# Shaping a minibinder for an ArsR-type helix-turn-helix protein

How do you grip a surface where oily side chains lie among amides and charges? This site, on a bacterial HTH ArsR-type domain-containing protein, mixes leucine, isoleucine and methionine with polar neighbours. A binder must cover the nonpolar parts while giving any polar group it buries a partner to replace water.

Target sequence: MEEGMKMDKLTNTFKVLSDDTRLRILMLLYMQDLCVCQMCGILQISQPSVSKNLAKLRDMNIVIDTRKEKFIEYSIMRDNQDNTFLISILTQLQDNLEKYPVLLDDNQRILDKDHFLNLCDNKSN

Starting binder, 80 residues: NMLNKEIKETAQEIIDVFEERGEGKHLIKHLKVVKKEGVKSESDLKNRIYMAKLIIVTKKDDEEVQKLAKKLLKLLEKLQ

Co-folded model of the target and the binder:
Amino acid sequence: MEEGMKMDKLTNTFKVLSDDTRLRILMLLYMQDLCVCQMCGILQISQPSVSKNLAKLRDMNIVIDTRKEKFIEYSIMRDNQDNTFLISILTQLQDNLEKYPVLLDDNQRILDKDHFLNLCDNKSN
Amino acid sequence: NMLNKEIKETAQEIIDVFEERGEGKHLIKHLKVVKKEGVKSESDLKNRIYMAKLIIVTKKDDEEVQKLAKKLLKLLEKLQ
Repeated sequence: MEEGMKMDKLTNTFKVLSDDTRLRILMLLYMQDLCVCQMCGILQISQPSVSKNLAKLRDMNIVIDTRKEKFIEYSIMRDNQDNTFLISILTQLQDNLEKYPVLLDDNQRILDKDHFLNLCDNKSN
Repeated sequence: NMLNKEIKETAQEIIDVFEERGEGKHLIKHLKVVKKEGVKSESDLKNRIYMAKLIIVTKKDDEEVQKLAKKLLKLLEKLQ
């Protein structure tokens, strides 16, 4: 089981990272746990698109959702040994963030995250 | 309080360096909030710690900014 799964998990890591939206979501969650509305605001991407990508990441045991009082917060499953290589790639990208303007802009907008949380409350979804 | 005063002063030093070099406009915006208000809450504190870390990682070839951002980070961590 473990030996056969290693090649599939390796190739799945690259498939996950080959999508711009999923890569950007993972880069945010690498830095902070966030709700969907915050990710939508920071990434400037629609809620259906963010939610769809989060569902895929959850199904792959890369992220987990936790209910807080008024919202659901997403986190990378760092204790999952299958995610070690993925996390090492995210670490490398974060250490060189200045080379990737889209990721740098995303990371700078994390500073505005509380603004986007309030926008979710107004939508009452 | 004296810790909040040091935080505000360090934020201003970073602003001064960024403005002299003509860089960091988005970071300057948030540093100006720190200078004006200090740290008001625990959520505020977490966001400002993240900001200091972001400066450290993105300005790694800049020894002057590195020293100031690390000083800011240490001051913020004392509030935890």

Every structure and binding verdict here comes from computation, not experiment.

Binder helices 2 and 3 face the target, gathering around its Leu111. Each round makes substitutions in the working design, the best binder so far, and is judged against it.

## Round 1: Leu27Phe/Asn47Phe/Lys60Ala

Is this variant likely to gain or lose affinity?

Result: It is predicted to lose affinity. Binder Asn47 hydrogen-bonds to the backbone of target Leu111, which Leu27 grazes, while Lys60 bonds to target Asp95 and Glu98. The variant has no reliable pose. Lost polar bonds may matter, but the three effects cannot be separated.

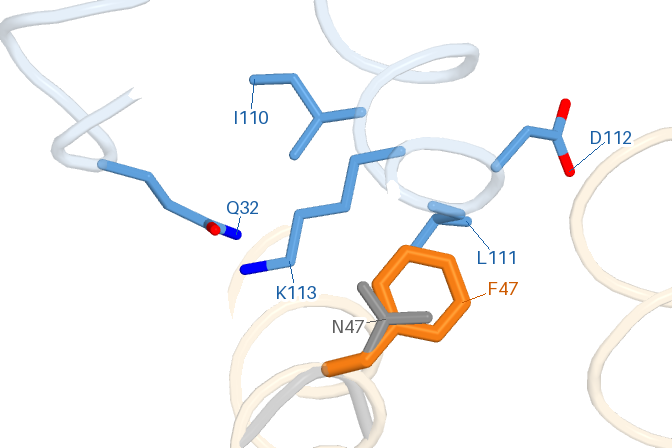
Asn47Phe overlaid on the earlier pose near Ile110, Leu111 and Lys113, with the old side chain gray, the new one orange and target residues blue. In every panel, a dashed line is a polar contact in that particular model; the text counts only contacts that most of the models share.

## Round 2: Leu27Arg

What would you expect Leu27Arg to do to binding?

Result: Probably weaken it. Leucine only brushes target Leu111, yet with arginine the complex cannot be placed confidently. A long, charged side chain may sit badly beside this nonpolar spot.

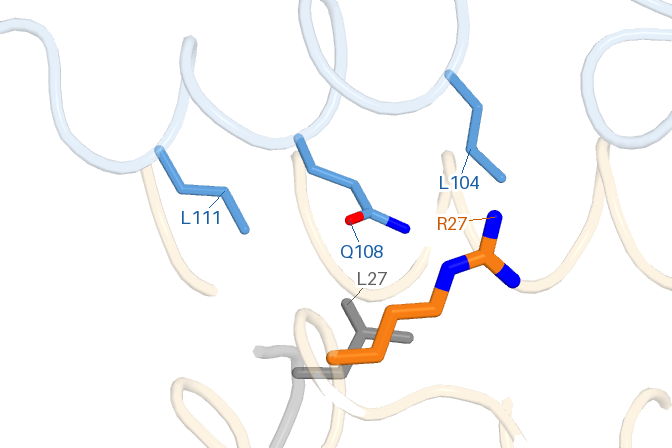
Leu27Arg near target Leu104, Gln108 and Leu111.

## Round 3: Asn47Ile/Met51Lys/Lys60His

Are these substitutions predicted to weaken binding?

Result: Yes, severely, in the prediction. No dependable pose emerges. Isoleucine cannot make asparagine's side-chain hydrogen bond, lysine brings charge where methionine rested on target Leu111, and histidine is a poor stand-in for a salt-bridging lysine. Any could contribute.

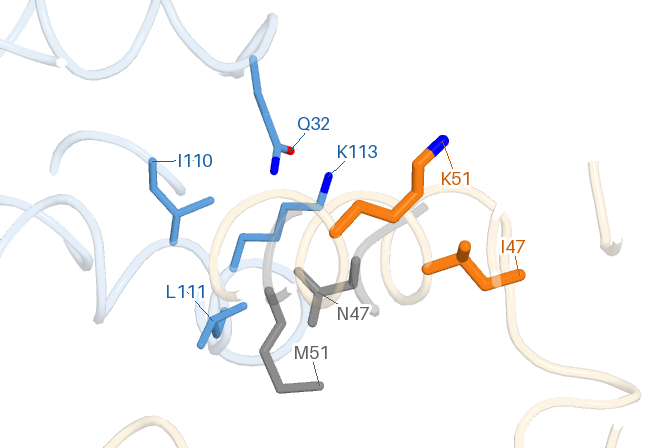
Asn47Ile and Met51Lys overlaid on the earlier pose near target Ile110, Leu111 and Lys113.

## Round 4: His26Lys

Relative to the working design, would His26Lys be expected to raise or lower binding?

Result: Neither; binding is predicted to hold. Histidine lies against target Gln108 and hydrogen-bonds to its backbone, whereas lysine puts positive charge near target Arg109. The contacts do not explain why this costs so little. His26 stays.

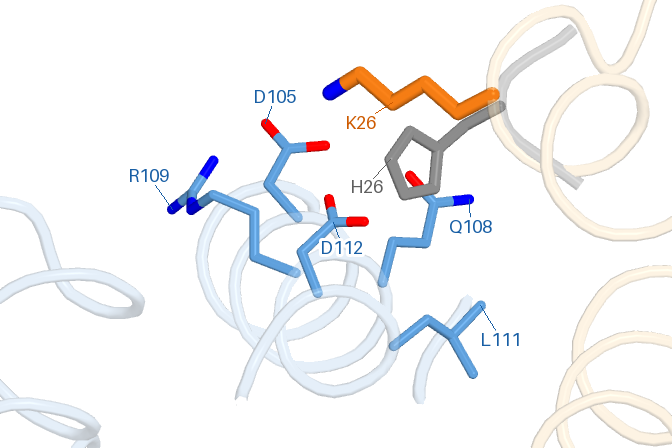
His26Lys near target Gln108, Arg109 and Asp112.

## Round 5: Leu54Phe

Is Leu54Phe expected to make this a weaker binder?

Result: Not weaker, just about equivalent in the model. The ring keeps leucine's contacts with target Asn107 and Gln108 and adds Leu97 and Leu104. Binder His26 gains contacts too, but Asn47 stops packing against target Leu111. More contact need not mean a better design, and Leu54 stays.

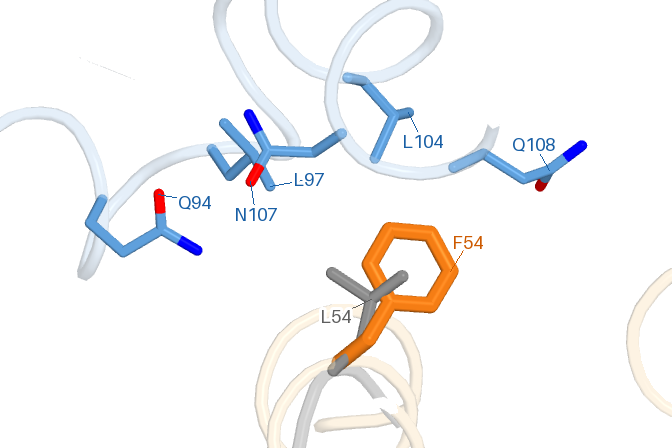
Leu54Phe among target Leu97, Leu104, Asn107 and Gln108.

## Round 6: Lys60Ala

Is Lys60Ala alone likely to gain or lose affinity?

Result: Likely to lose it. From a binder loop, lysine hydrogen-bonds to the backbone of target Asp95 and forms a salt bridge with Glu98. Alanine can do neither, and the pose becomes uncertain, suggesting that lysine secures this acidic edge.

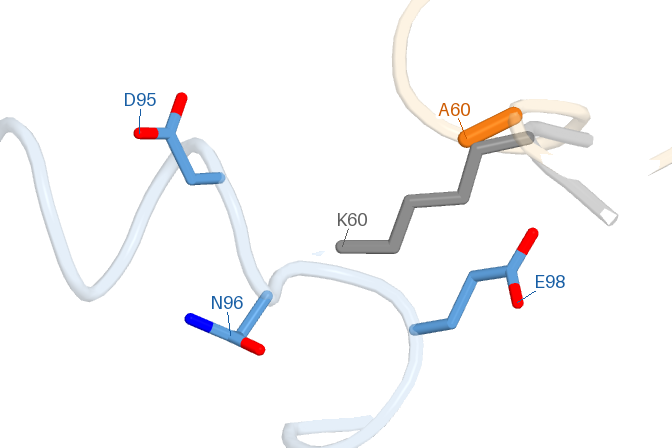
Lys60Ala beside target Asp95, Asn96 and Glu98.

## Round 7: Tyr50Ile

What, if anything, would you expect Tyr50Ile to do to binding?

Result: Probably strengthen it. Tyrosine, on helix 3, contacts target Met31, Ile110 and Leu111 and hydrogen-bonds to Asn107. Isoleucine keeps only Met31 and Leu111, and binder Asn47 loses its backbone bond. However, binder His26 and Leu54 now reach target Leu111, and Thr58 reaches Leu104. The smaller side chain may let the helices settle more snugly. Ile50 enters the working design.

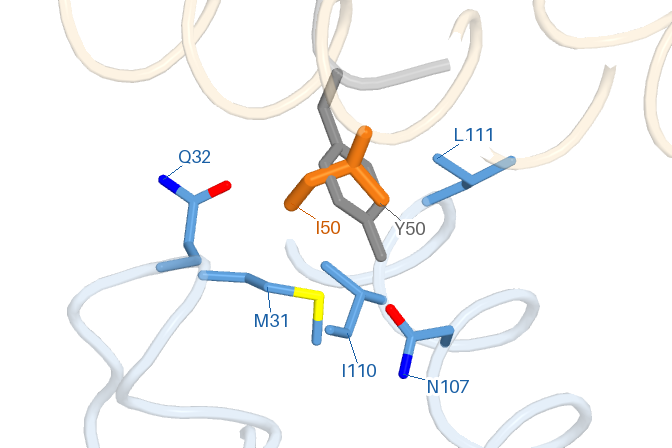
Tyr50Ile near target Met31, Asn107, Ile110 and Leu111.

## Round 8: Glu13Lys/Ser43Arg/Lys74Ser

Does this trio weaken the modelled binding?

Result: Yes, it is predicted to. Binder positions 13 and 74 make no lasting target contact. Ser43 hydrogen-bonds to target Gln32 and Lys113; arginine instead pairs with target Glu73 but approaches the like-charged Lys113. The salt bridge from binder Lys29 to target Asp112 also disappears. Arginine is a suspect, though not tested alone here.

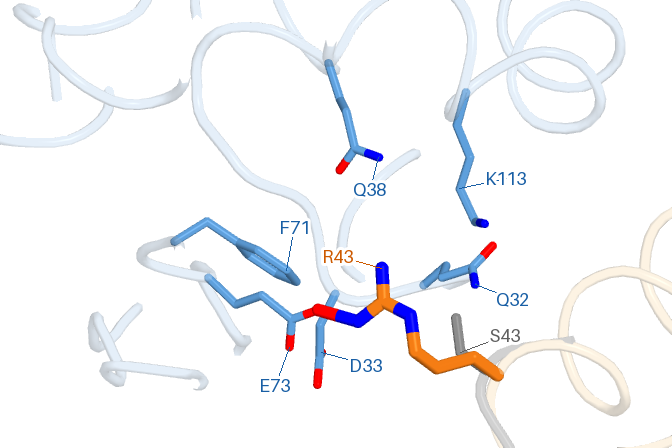
Ser43Arg near target Gln32, Glu73 and Lys113.

## Round 9: Ile50Leu

Is Ile50Leu predicted to raise or lower binding?

Result: Neither, most likely. Leucine adds target Ile110 to the Met31 and Leu111 contacts, and binder Asn47 regains its backbone bond. Either branched isomer seems to suit this nonpolar patch. Ile50 stays.

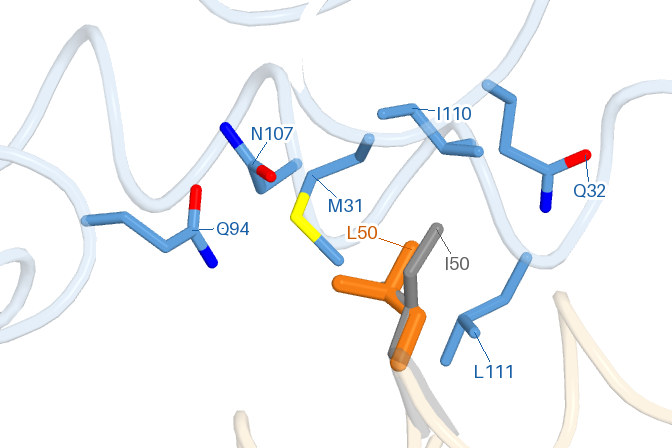
Ile50Leu against target Met31, Ile110 and Leu111.

## Round 10: Ser43Arg

Would you expect Ser43Arg on its own to make a weaker binder?

Result: Yes, a weaker one by prediction. Arginine now lies against target Asp114 and forms a salt bridge with it. Serine's bonds to target Gln32 and Lys113 vanish, as does binder Lys29's bridge to Asp112. In this setting, the new ion pair apparently fails to repay those losses.

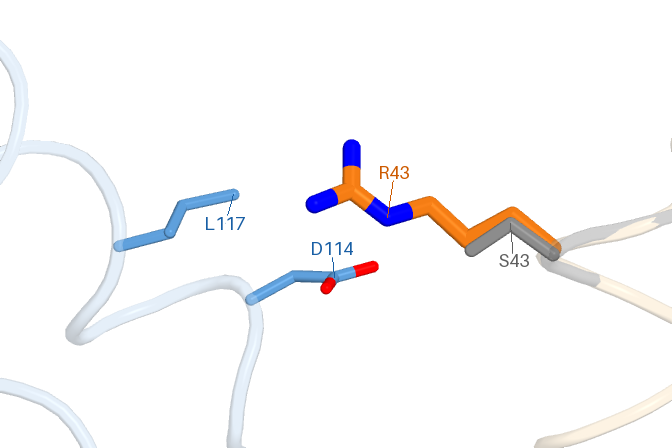
Ser43Arg near target Asp114 and Leu117, with the old binder overlaid on the new pose.

## Round 11: Leu3Ile/His26Lys/Ile50Phe

Is this combination likely to gain or lose affinity?

Result: Likely to lose it. Binder position 3 has no stable target contact. His26 by now packs against target Gln108 and Leu111 and hydrogen-bonds to Asp112, while lysine merely skims Gln108. Phe50 adds target Asn107 and Ile110, but the Lys29 bridge breaks. Lost contacts at 26 or renewed bulk at 50 could be responsible.

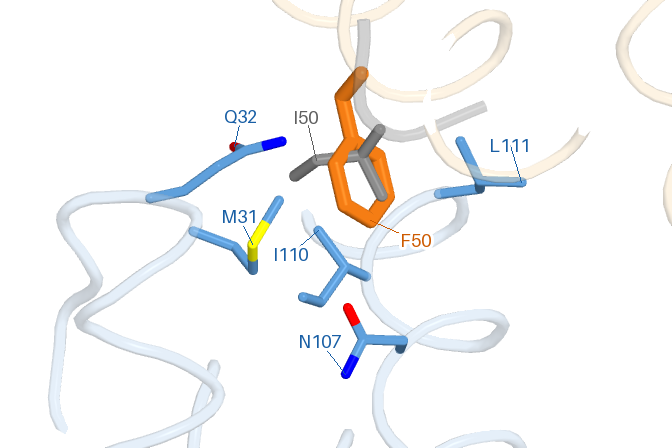
Ile50Phe near target Met31, Asn107, Ile110 and Leu111.

## Round 12: His30Pro

What would you expect of binding after His30Pro?

Result: Probably a steep decline. Histidine contacts target Leu111 and hydrogen-bonds to Asp112; proline retains only Leu111. Binder His26 loses its hold on both, and Lys29 loses its bridge. Proline lacks a backbone NH and may distort helix 2, which would explain the spreading damage.

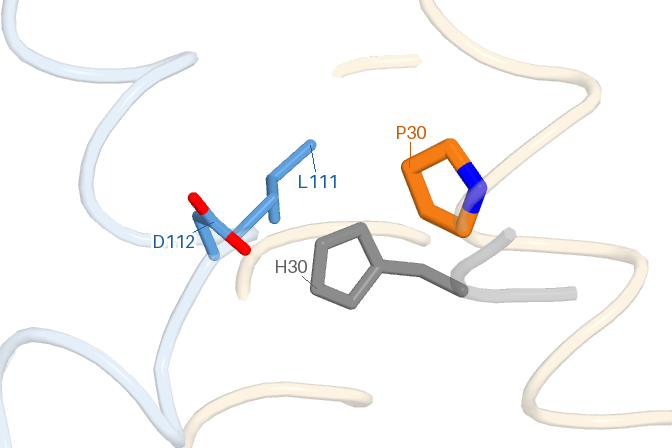
His30Pro beside target Leu111 and Asp112.

## Round 13: His26Tyr/Lys46Glu/Val57Ile

Are these three substitutions expected to weaken binding?

Result: No, they are predicted to strengthen it. Tyr26 keeps the bond to target Asp112 and adds one to the Gln108 backbone, though it leaves Leu111. Lys46 scarcely met the target, whereas Glu46 hydrogen-bonds to target Gln32 and pairs with Lys113, a sensible charge match. Position 57 shifts from target Glu98 to Gln94.

Binder Ser43 also bonds to target Asp114, and Asn47 to Leu111 and Lys113. The Lys29 bridge goes, so it appears dispensable. All three substitutions carry forward and share the credit.

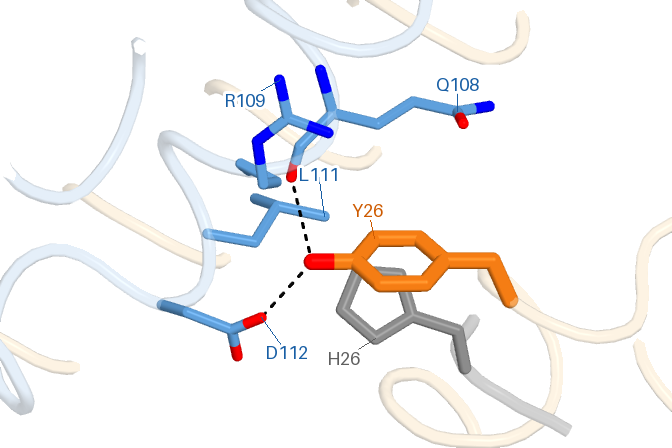
His26Tyr near target Gln108, Arg109, Leu111 and Asp112.

## Round 14: Thr58Ile

Would Thr58Ile be expected to raise or lower binding?

Result: Raise it, most likely. Threonine, on helix 3, makes only glancing contact with target Glu98 and Leu104, while isoleucine packs against Leu104. Trading a hydroxyl for more hydrocarbon plausibly suits that oily neighbour. Ile58 is kept.

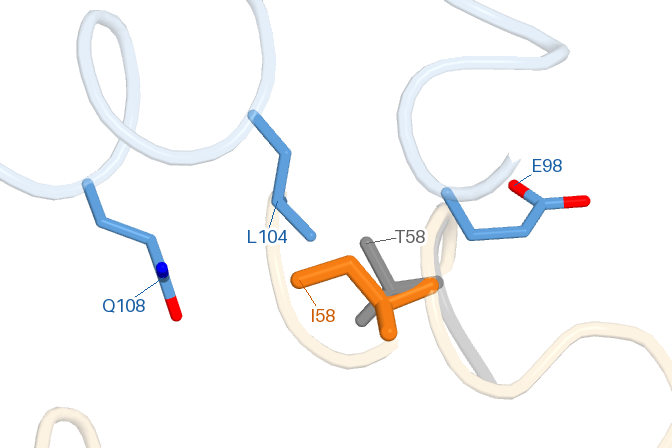
Thr58Ile near target Glu98, Leu104 and Gln108.

## Round 15: Asn47Phe

Is Asn47Phe alone predicted to make this a weaker binder?

Result: Yes, much weaker in the model. Asparagine hydrogen-bonds to target Lys113 and the Leu111 backbone. With phenylalanine, no trustworthy pose remains. Both nonpolar replacements tried here accompany losses, suggesting a need for a small hydrogen-bonding group.

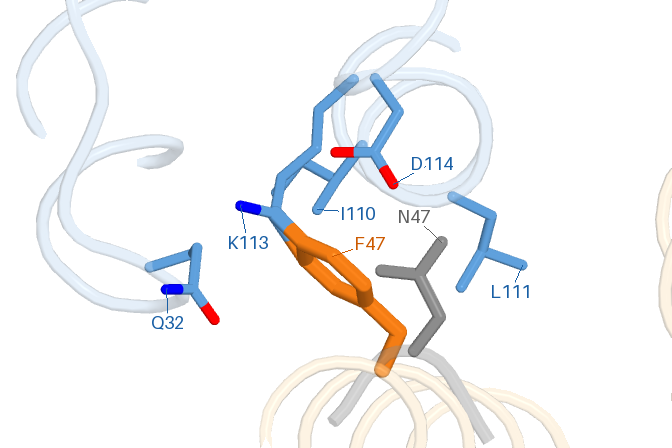
Asn47Phe near target Leu111, Lys113 and Asp114.

## Round 16: Gly24Tyr/Lys25Pro/Ser43Arg

Is this variant likely to gain or lose affinity?

Result: Likely to gain it. Unlike glycine, Tyr24 reaches from its loop to brush target Glu98, Leu104 and Gln108. Position 25 makes no steady contact either way. Arg43 replaces serine's hydrogen bond to target Asp114 with packing and a salt bridge.

Binder Leu27 gains target Gln108 and Asn47 gains Asp114, while Tyr26 and Asn47 lose their bonds to the target backbone and Ile50 leaves Met31. Arginine hurt in round 10, so either its new surroundings, perhaps Glu46, suit it better or its companions outweigh its cost. All three are kept.

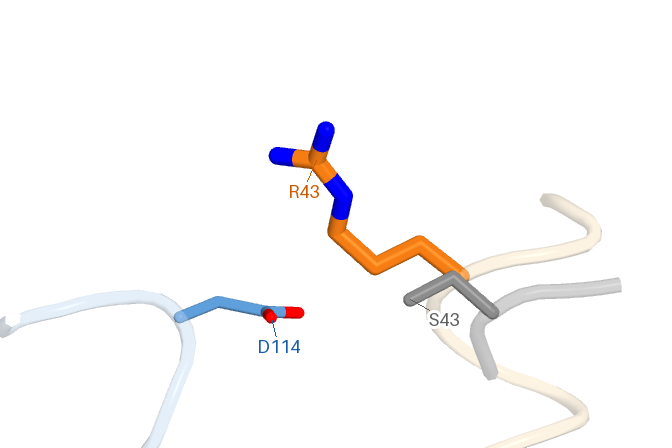
Ser43Arg beside target Asp114.

## Round 17: Ile50Val/Leu54Gln/Ile58Thr

What would you expect these substitutions to do to binding?

Result: Probably weaken it greatly. In the working design, Ile50 rests on target Gln32, Ile110 and Leu111, Leu54 on Asn107 and Gln108, and Ile58 now on Leu97. The variant yields no convincing pose. Shrinking or polarising all three likely erodes helix 3's nonpolar face, though individual shares are unknown.

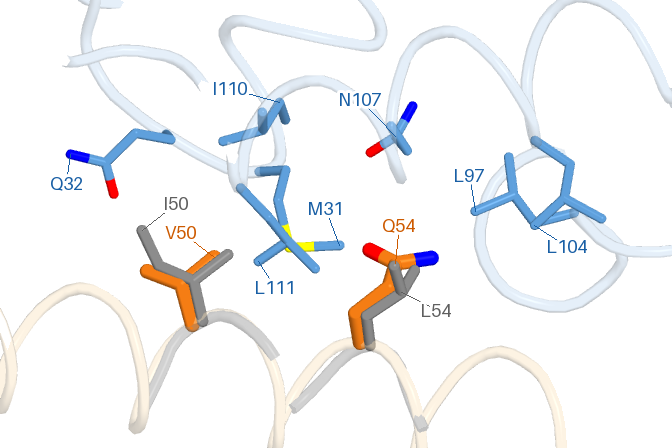
Leu54Gln and Ile50Val overlaid on the earlier pose near target Asn107, Ile110 and Leu111.

## The final design

The best design comes from round 16 and carries Gly24Tyr/Lys25Pro/His26Tyr/Ser43Arg/Lys46Glu/Tyr50Ile/Val57Ile/Thr58Ile. It is predicted to bind far better than the starting binder, with a confidently modelled interface.

Final sequence: NMLNKEIKETAQEIIDVFEERGEYPYLIKHLKVVKKEGVKSERDLENRIIMAKLIIIIKKDDEEVQKLAKKLLKLLEKLQ

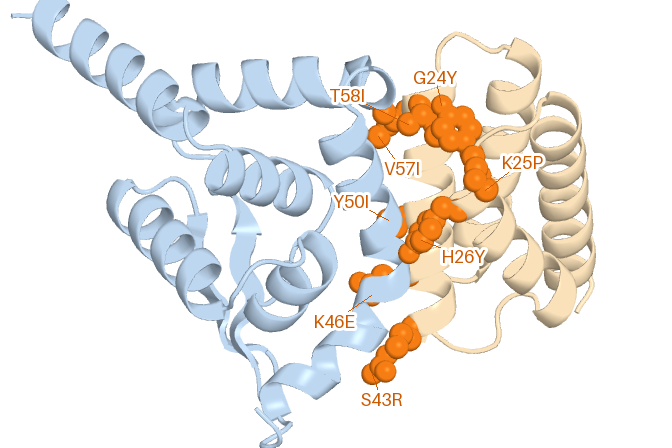
The final complex, with the target pale blue, the binder pale orange and side chains that differ from the start as orange spheres.

## What this target wants

The predictions favor a nonpolar stripe along binder helix 3. Ile50 and Met51 cover target Leu111, Leu54 lies on Asn107 and Gln108, Ile57 meets Gln94, and Ile58 reaches the Leu97 and Leu104 patch. Isoleucine or leucine suits position 50 better than tyrosine, isoleucine beats threonine at 58, and a ring at 54 brings no clear gain.

Around that stripe, they favor matched polar partners: binder Asn47 for target Lys113 and Asp114, Lys60 for the Asp95 backbone, and Tyr26 and His30 for Asp112. Glu46 pairs with target Lys113 and Arg43 with Asp114, but these two, like Tyr26 and Ile57, appear in improved designs only as parts of groups.

The predictions argue against arginine at binder position 27, phenylalanine at 47, alanine at 60, proline at 30, and stripping hydrocarbon from 50, 54 and 58 together. They also caution against adding Arg43 without regard to its surroundings, since a new salt bridge alone does not guarantee a better design.